# A nanobody against a DUF4248 protein, side chain by side chain

The target is a DUF4248 domain-containing protein from the FCB group of bacteria. The site is mostly helical, bordered by a short loop and the start of the chain.

Target sequence: MIGEINQGNLHLLLPSKVSWLASMLVEYKGLSIVDAIKKVYASNLYKKLKIESTKTWHLGPVALYQELESELT

Starting nanobody (VHH): QLQLQESGPGLVKPSETLSLTCTVSGGSVSNRYDIWGWIRQPPGKGLEWIGHILYTRITFYNPSLENRVTISVDTSKNQFSLKLSSVTAADTAVYYCARINMYEYYSLHRGQGTLVTVSS

This is the structural model for those sequences.
């Protein structure tokens, strides 16, 4: 197990967060996987997610998706 | 008690393909809540994400590694693998297989690691 998460190692978890969010967009909104990935990386959610001090990475996948969905409407 | 164990050659010649296998015990590579992936640490450098694969078999790769990476799953052996083509000395690193669970999103569970040296 990797030790305590900090700004220097958060990048190891980010791809998994993007993958889950993109998969949820494909399933619930019918996007292609490519378009879903683009939407996640372009989101305000992702801008916060990549910054450790926001603690956004503490949110579970469902909570993250709800926040993402709210900015797409 | 999930365990991940890397296996494969420790020495690979330049321009050839680096090939590693991760054997999973205490869990299933088909679990829909898990992401199975590879990370590496070159000597004296930080950890680098290589890529991962979802239960749907959709793959995500580090853009810096371009089209050199392939990750696949063998459900019959409960294994997943890494192939990295056209290696150079820059690919010398300790390679770790890893699991990230949707509900344990605070951390990354990894294997012990295996050193792969790219050398003539």
């Amino acid at each position: 197990m990797i030790g305590e998460i900090n700004q220097g190692n958060l990048h190891l978890l980010l791809p998994s967060k993007v993958s889950w969010l993109a998969s949820m967009l494909v399933e619930y909104k019918g996007l292609s996987i490519v378009d879903a990935i683009k939407k996640v990386y372009a989101s305000n959610l992702y801008k916060k997610l990549k910054i450790e001090s926001t603690k956004t990475w503490h949110l579970g996948p469902v909570a993250l998706y709800q926040e993402l969905e709210s900015e797409l409407t | 008690q999930l365990q991940l164990q890397e296996s494969g050659p420790g020495l690979v010649k330049p321009s050839e393909t680096l090939s590693l296998t991760c054997t999973v015990s205490g869990g299933s590579v088909s679990n829909r809540y898990d992401i199975w992936g590879w990370i590496r640490q070159p000597p004296g450098k930080g950890l680098e994400w290589i890529g991962h694969i979802l239960y749907t078999r959709i793959t995500f790769y580090n853009p810096s590694l371009e089209n050199r990476v392939t990750i696949s799953v063998d459900t019959s052996k409960n294994q997943f693998s890494l192939k990295l083509s056209s290696v150079t000395a820059a690919d010398t690193a300790v390679y770790y297989c890893a699991r990230i669970n949707m509900y344990e999103y605070y951390s990354l569970h990894r294997g012990q690691g295996t050193l792969v040296t790219v050398s003539s």

All structures and outcomes here are computed, and none has been measured in a lab. Numbering runs sequentially along each chain, with no antibody scheme.

The nanobody starts out lying across the target helix that carries Pro15, Ser16, Ser19 and Trp20. All three binding loops take part: CDR1 through Ile35, CDR2 through His52, Leu54 and Phe60, and CDR3 through Ile100 and Met102. Mutations are always in the nanobody, and each mutant is made from and compared with the current lead, initially the starting design.

## The helix face and its edges

What happens with Leu54Asp and Leu108Tyr?

Prediction: The mutant comes out far behind. Leu54 rests on target Ser19, and Leu108 on target Ile2. Burying a charge or crowding Ile2 could be costly, but the model finds no reliable pose to check this against.

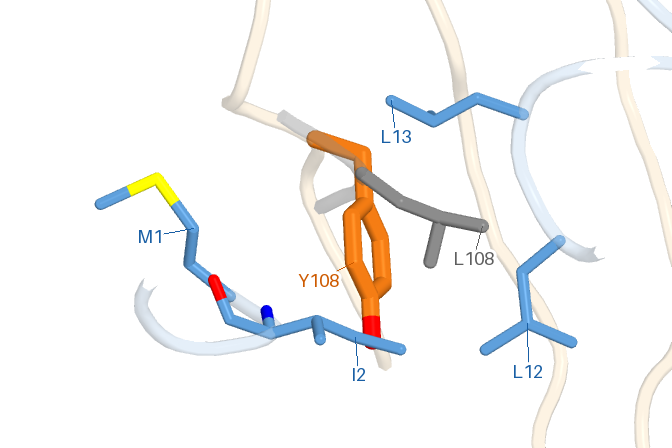
Leu108Tyr laid onto the lead's pose near target Ile2 and Leu12, with the old side chain gray, the new one orange and target residues blue. Throughout, dashed lines are the polar contacts of just the one model drawn; the text counts only contacts that most of the models share.

How does Ile35Tyr fare with Phe60Leu?

Prediction: It is about level, so the lead stays. Tyr35 keeps target Ser16 and Trp20, adding Ser19 and a hydrogen bond to Trp20. Leu60 keeps target Ile37 but trades Ser19 for Pro15 and Val18, while binder His52 stops packing against Ser19. Gains and losses may cancel.

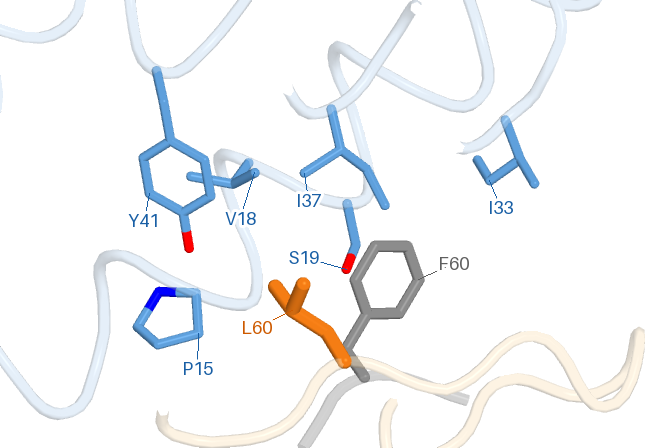
Phe60Leu among target Pro15, Val18, Ser19 and Ile37.

What about Tyr33Arg and Tyr106Arg?

Prediction: The modelled interaction hardly changes, and neither is kept. Position 33 loses its faint touch on target Trp20, and position 106 goes from grazing target Ile5 and Trp57 to grazing only Trp57. Such peripheral positions probably leave the new charges in water.

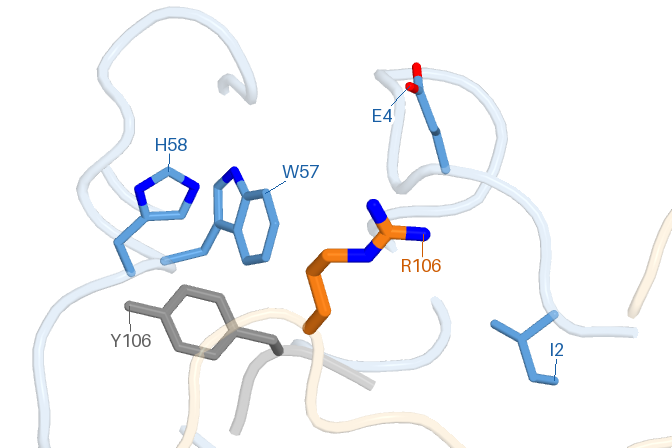
Tyr106Arg near target Ile2, Glu4, Trp57 and His58.

## Around target Trp20 and Pro61

Where do Phe60Thr and Met102Ile leave the design?

Prediction: It falls behind, with no dependable pose. Phe60 covers target Ser19 and Ile37, while Met102 spans target Trp20 and Pro61. The shorter, branched replacements may not reach those surfaces.

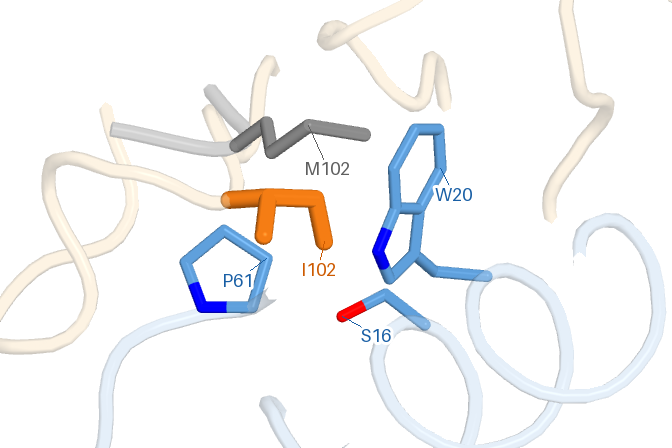
Met102Ile beside target Ser16, Trp20 and Pro61.

What do His52Leu and Ser107Trp do?

Prediction: Binding becomes less likely, by the model. His52 sits against target Pro15 and hydrogen-bonds to Ser19, a bond leucine's side chain cannot make. Trp107 adds bulk where serine has no steady partner. The pose is uncertain, and either could be responsible.

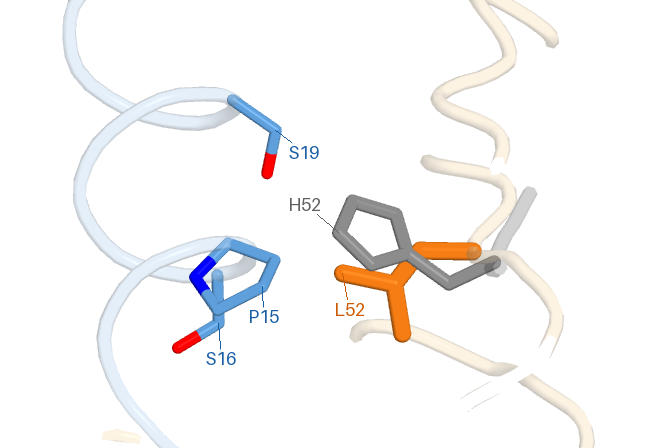
His52Leu facing target Pro15, Ser16 and Ser19.

How do Met102Tyr, Tyr106Ser and Leu108Trp fare together?

Prediction: This mutant comes out far ahead and becomes the current lead. Tyr102 holds target Trp20 and Pro61 and extends to Val62, plausibly because a flat ring suits tryptophan and proline surfaces. Trp108 keeps target Ile2 and adds a hydrogen bond to the Leu12 backbone, while position 106 stays peripheral. Binder Tyr105 loses packing on target His58 but bonds to the Gly60 backbone. No single mutation can take the credit.

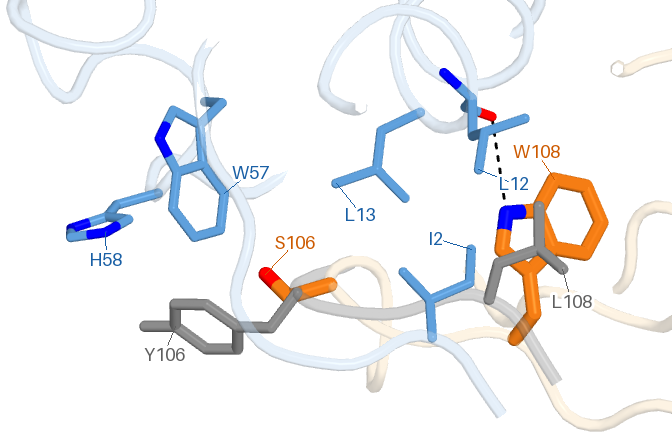
Leu108Trp and Tyr106Ser with target Ile2, Leu12, Leu13 and Trp57.

What follows from Tyr102Asp and Ser106Ala?

Prediction: The modelled interaction gets much weaker. Asp102 leaves target Pro61 and Val62, forming a salt bridge with Lys17 and a hydrogen bond to Ser16. Ala106 settles on target Leu13. The pose shifts and binder Tyr105 loses target Leu59 and Gly60, so the new polar contacts apparently fail to repay the lost packing.

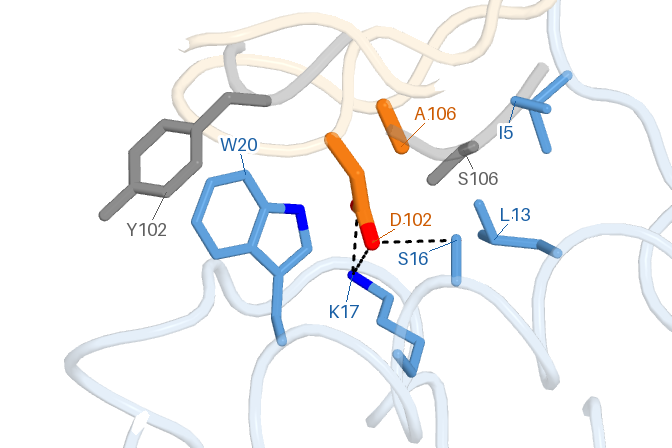
Tyr102Asp and Ser106Ala near target Leu13, Lys17 and Trp20, with the old binder laid onto the new pose.

What about Ile100Leu with Tyr102Phe?

Prediction: The pair lands far behind and cannot be placed reliably. Ile100 fits against target Ser16 and Trp20, and Tyr102 also meets Trp20. Moving a branch and removing a hydroxyl preserve hydrophobicity, so exact shape or polarity seems to matter at one or both positions.

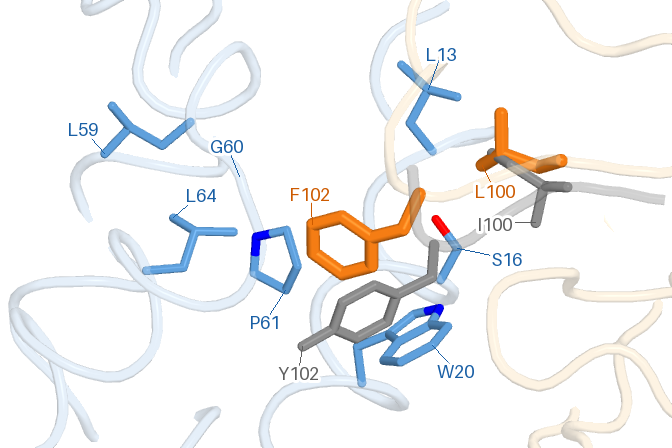
Tyr102Phe and Ile100Leu with target Ser16, Trp20 and Pro61.

## The flanks at target Ile37 and Trp57

What is the effect of Phe60Tyr, Ser106Arg and Trp108Ser?

Prediction: By the model, binding is much less likely, and the pose is unresolved. Ser108 removes the ring that meets target Ile2 and bonds to Leu12, while Tyr60 adds a hydroxyl near hydrophobic target Ile37. Arginine at 106 appears tolerated in an earlier mutant, making it a less obvious suspect.

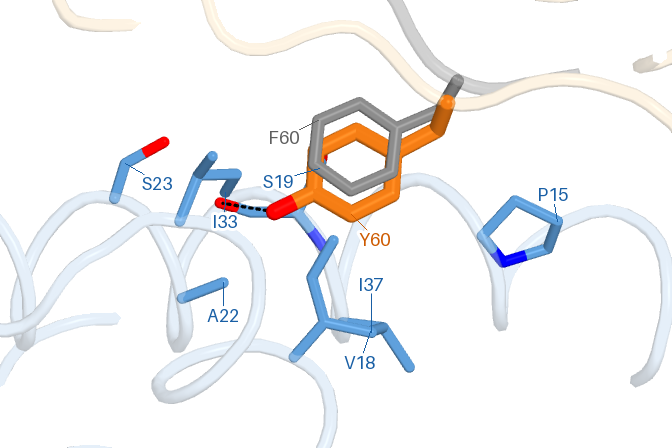
Phe60Tyr beside target Val18, Ser19, Ile33 and Ile37.

Where do Ile35Gln, Tyr102Lys and Ser106Gly come out?

Prediction: They trail by a wide margin. Gln35 keeps isoleucine's packing partners and adds hydrogen bonds to target Ser16 and Ser19. However, Lys102 loses target Val62, binder Leu54 leaves Ser19, and Gly106 only skims the surface. New hydrogen bonds may gain little when they replace bonds to water.

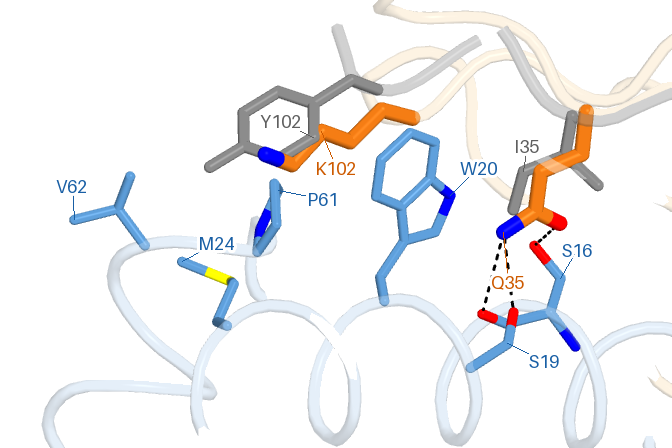
Ile35Gln and Tyr102Lys with target Ser16, Ser19, Trp20 and Pro61.

How does Phe60Leu fare with Ser106His?

Prediction: The modelled interaction gets stronger, giving a new lead. Leu60 again exchanges target Ser19 for the hydrophobic Pro15 and Val18 while keeping Ile37. His106 lies against target Trp57 and His58, where serine makes only glancing contact. The earlier tie involving Leu60 hints that histidine matters, though neither mutation is tested alone.

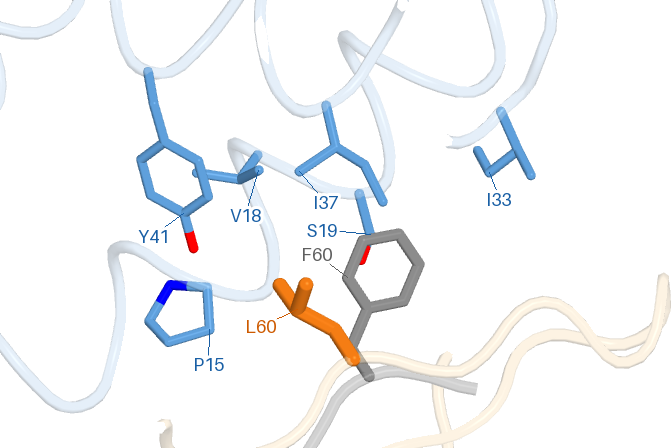
Phe60Leu with target Pro15, Val18, Ile37 and Tyr41.

What happens with Ile100Gln and Ser107Asp?

Prediction: This mutant comes out behind. Gln100 hydrogen-bonds to target Ser16 but gives up packing on Ser16 and Trp20, and binder Tyr105 also loses Trp20. Asp107 engages target Met1 more closely than serine and bonds to the Ile2 backbone. These and other gains at the edge seem not to offset a looser centre.

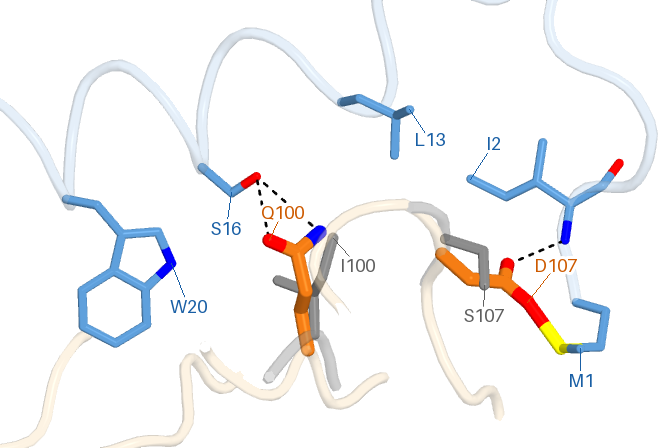
Ile100Gln and Ser107Asp with target Met1, Ile2, Ser16 and Trp20.

## The centre, from target Ser16 to Trp20

What do Tyr33Asn, Ile35Val and Ile100Ser change?

Prediction: Binding looks far less likely to the model, which settles on no clear pose. Both isoleucines cover target Ser16 and Trp20, and Tyr33 brushes Trp20. Shrinking all three probably leaves that ring poorly covered.

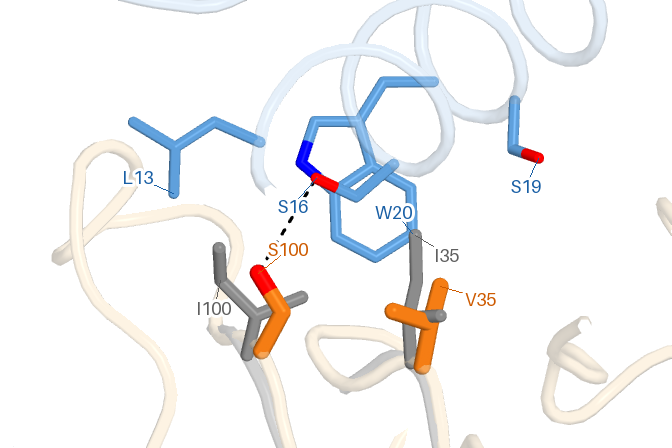
Ile35Val and Ile100Ser near target Leu13, Ser16 and Trp20.

How about Asn101Ser, Tyr102Lys and His106Ser?

Prediction: The result is a much weaker modelled interaction. Lys102 still reaches target Trp20 and Pro61, but binder Ile100 and Tyr105 both lose Trp20, as does the lightly touching position 101. Ser106 gives up histidine's packing on target Trp57 and His58. The damage appears to spread through CDR3.

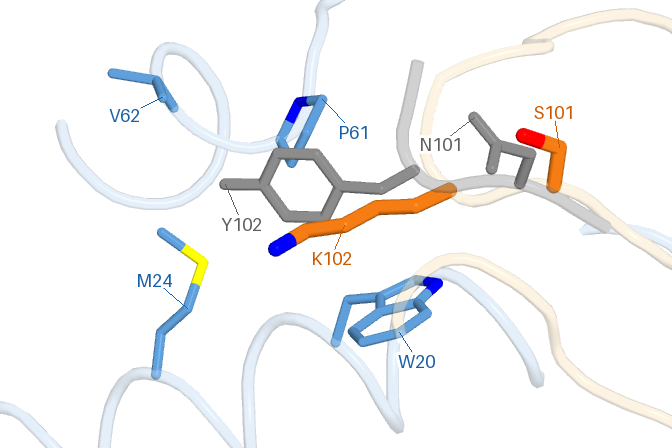
Tyr102Lys and Asn101Ser with target Trp20, Met24, Pro61 and Val62.

Where do His52Arg and Asn101Leu place the design?

Prediction: It drops far behind, without a trustworthy pose. Asn101 only grazes target Trp20, whereas His52 fits closely against target Pro15 and Ser19. A long, charged arginine may not fit there, although Leu101 could also disturb CDR3.

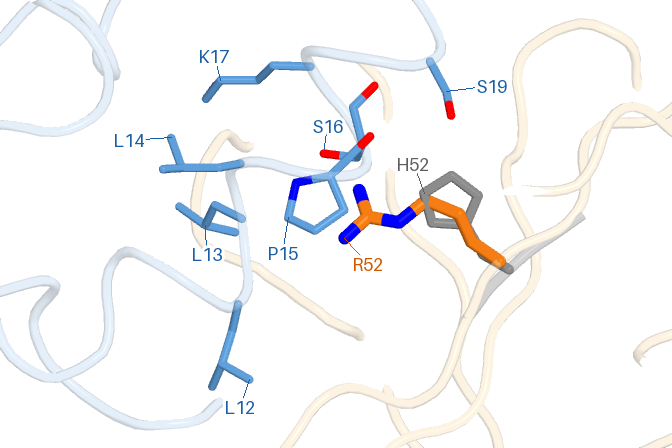
His52Arg laid onto the lead's pose near target Pro15, Ser16 and Ser19.

## CDR2 and the outer stretch of CDR3

What comes of Leu60Asp and Tyr102Val?

Prediction: The mutant is much less likely to bind, by the model, and its placement is uncertain. Aspartate would bring a charge to the nonpolar target patch of Pro15, Val18 and Ile37. Valine probably lacks tyrosine's reach across target Trp20, Pro61 and Val62.

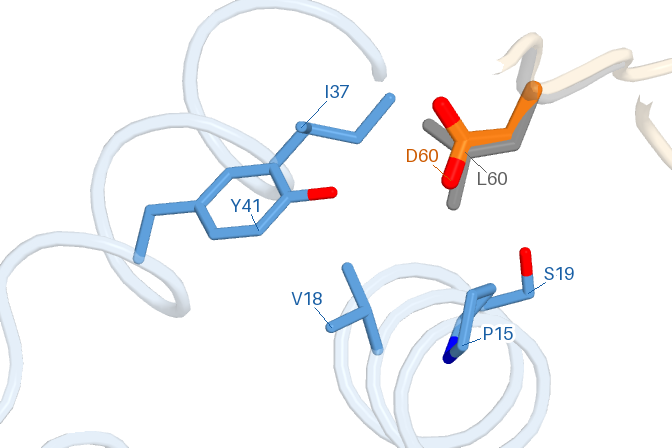
Leu60Asp laid onto the lead's pose among target Pro15, Val18 and Ile37.

What about Ser107Asn with Trp108Leu?

Prediction: The pair moves ahead and becomes the current lead. Asn107 rests on target Met1, which serine only brushes. Position 108, leucine once more, loses the bond to target Leu12 but packs against Ile2 and pairs with it backbone to backbone. Binder His106 gains a hydrogen bond to the target His58 backbone. Together, the mutations may seat the loop more closely.

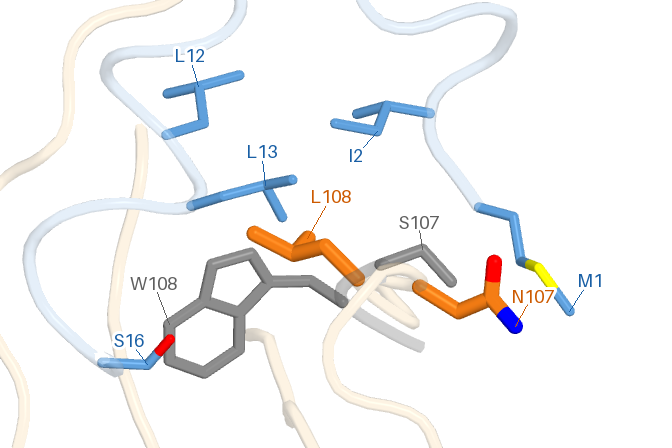
Trp108Leu and Ser107Asn beside target Met1, Ile2 and Leu12.

How do His52Ser and Leu54Asn fare?

Prediction: The modelled interaction weakens sharply. Ser52 loses histidine's hydrogen bond to target Ser19 and scarcely reaches Pro15. Asn54 swaps packing on target Ser19 for a hydrogen bond to Ser23, apparently a poor substitute for CDR2's hold on the helix.

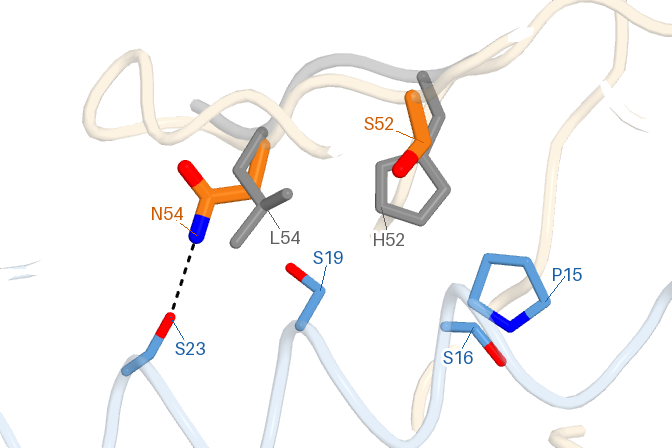
His52Ser and Leu54Asn with target Pro15, Ser19 and Ser23.

What is the effect of Ile35Met, Tyr55Ser and His106Gly?

Prediction: This combination finishes far behind. Met35 keeps target Ser16 and Trp20 and adds Ser19, while position 55 has no steady contact before or after. Gly106 loses the hold on target Trp57 and His58, and binder Tyr105 loses its bond to target Gly60. A looser CDR3 is a plausible cause, though not an isolated one.

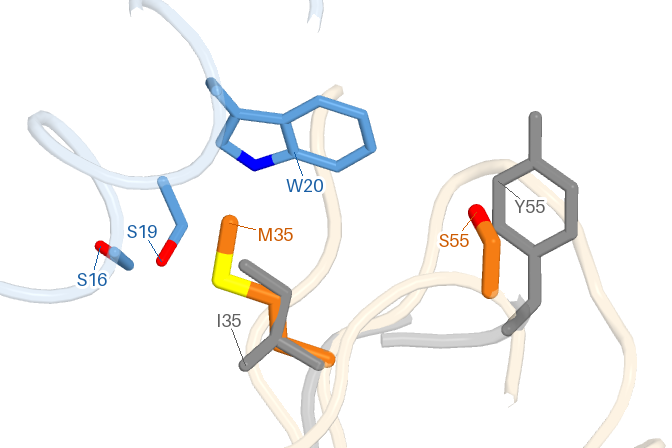
Ile35Met and Tyr55Ser near target Ser16, Ser19 and Trp20.

## What this target wants from a binder

The best design overall is the lead produced by Ser107Asn and Trp108Leu. It differs from the start by Phe60Leu, Met102Tyr, Tyr106His and Ser107Asn, and comes out far ahead of it in the prediction, with a confidently modelled interface.

Final sequence: QLQLQESGPGLVKPSETLSLTCTVSGGSVSNRYDIWGWIRQPPGKGLEWIGHILYTRITLYNPSLENRVTISVDTSKNQFSLKLSSVTAADTAVYYCARINYYEYHNLHRGQGTLVTVSS

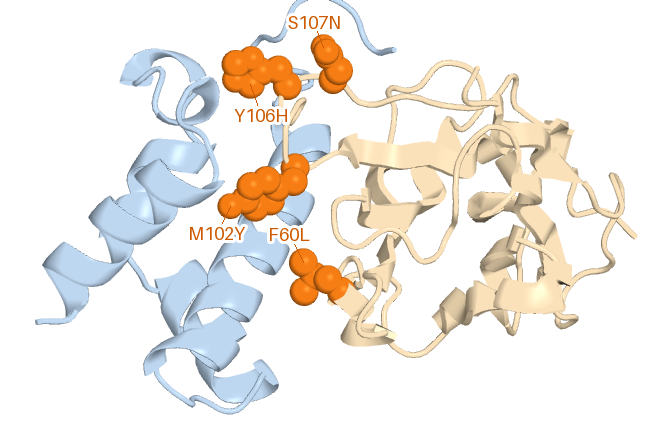
The whole final complex, with the target pale blue, the binder pale orange and side chains that differ from the start as orange spheres.

Because the mutations come in groups, preferences at single positions are inferences. At the centre, the predictions favor close packing around target Trp20: isoleucines at binder positions 35 and 100, and tyrosines at 102 and 105 that also reach target Pro61. In CDR2, they favor His52 hydrogen-bonded to target Ser19, Leu54 alongside it, and a nonpolar side chain such as Leu60 against target Pro15, Val18 and Ile37. Binder Leu47, Trp49 and Ile58 add contacts but are never varied.

At the edge, the predictions favor His106 against target Trp57 and His58, with Asn107 and Leu108 along target Met1 and Ile2. They disfavor mutants that put charges at binder positions 52, 54, 60 or 102, shrink the central side chains, or surrender packing in exchange for extra hydrogen bonds.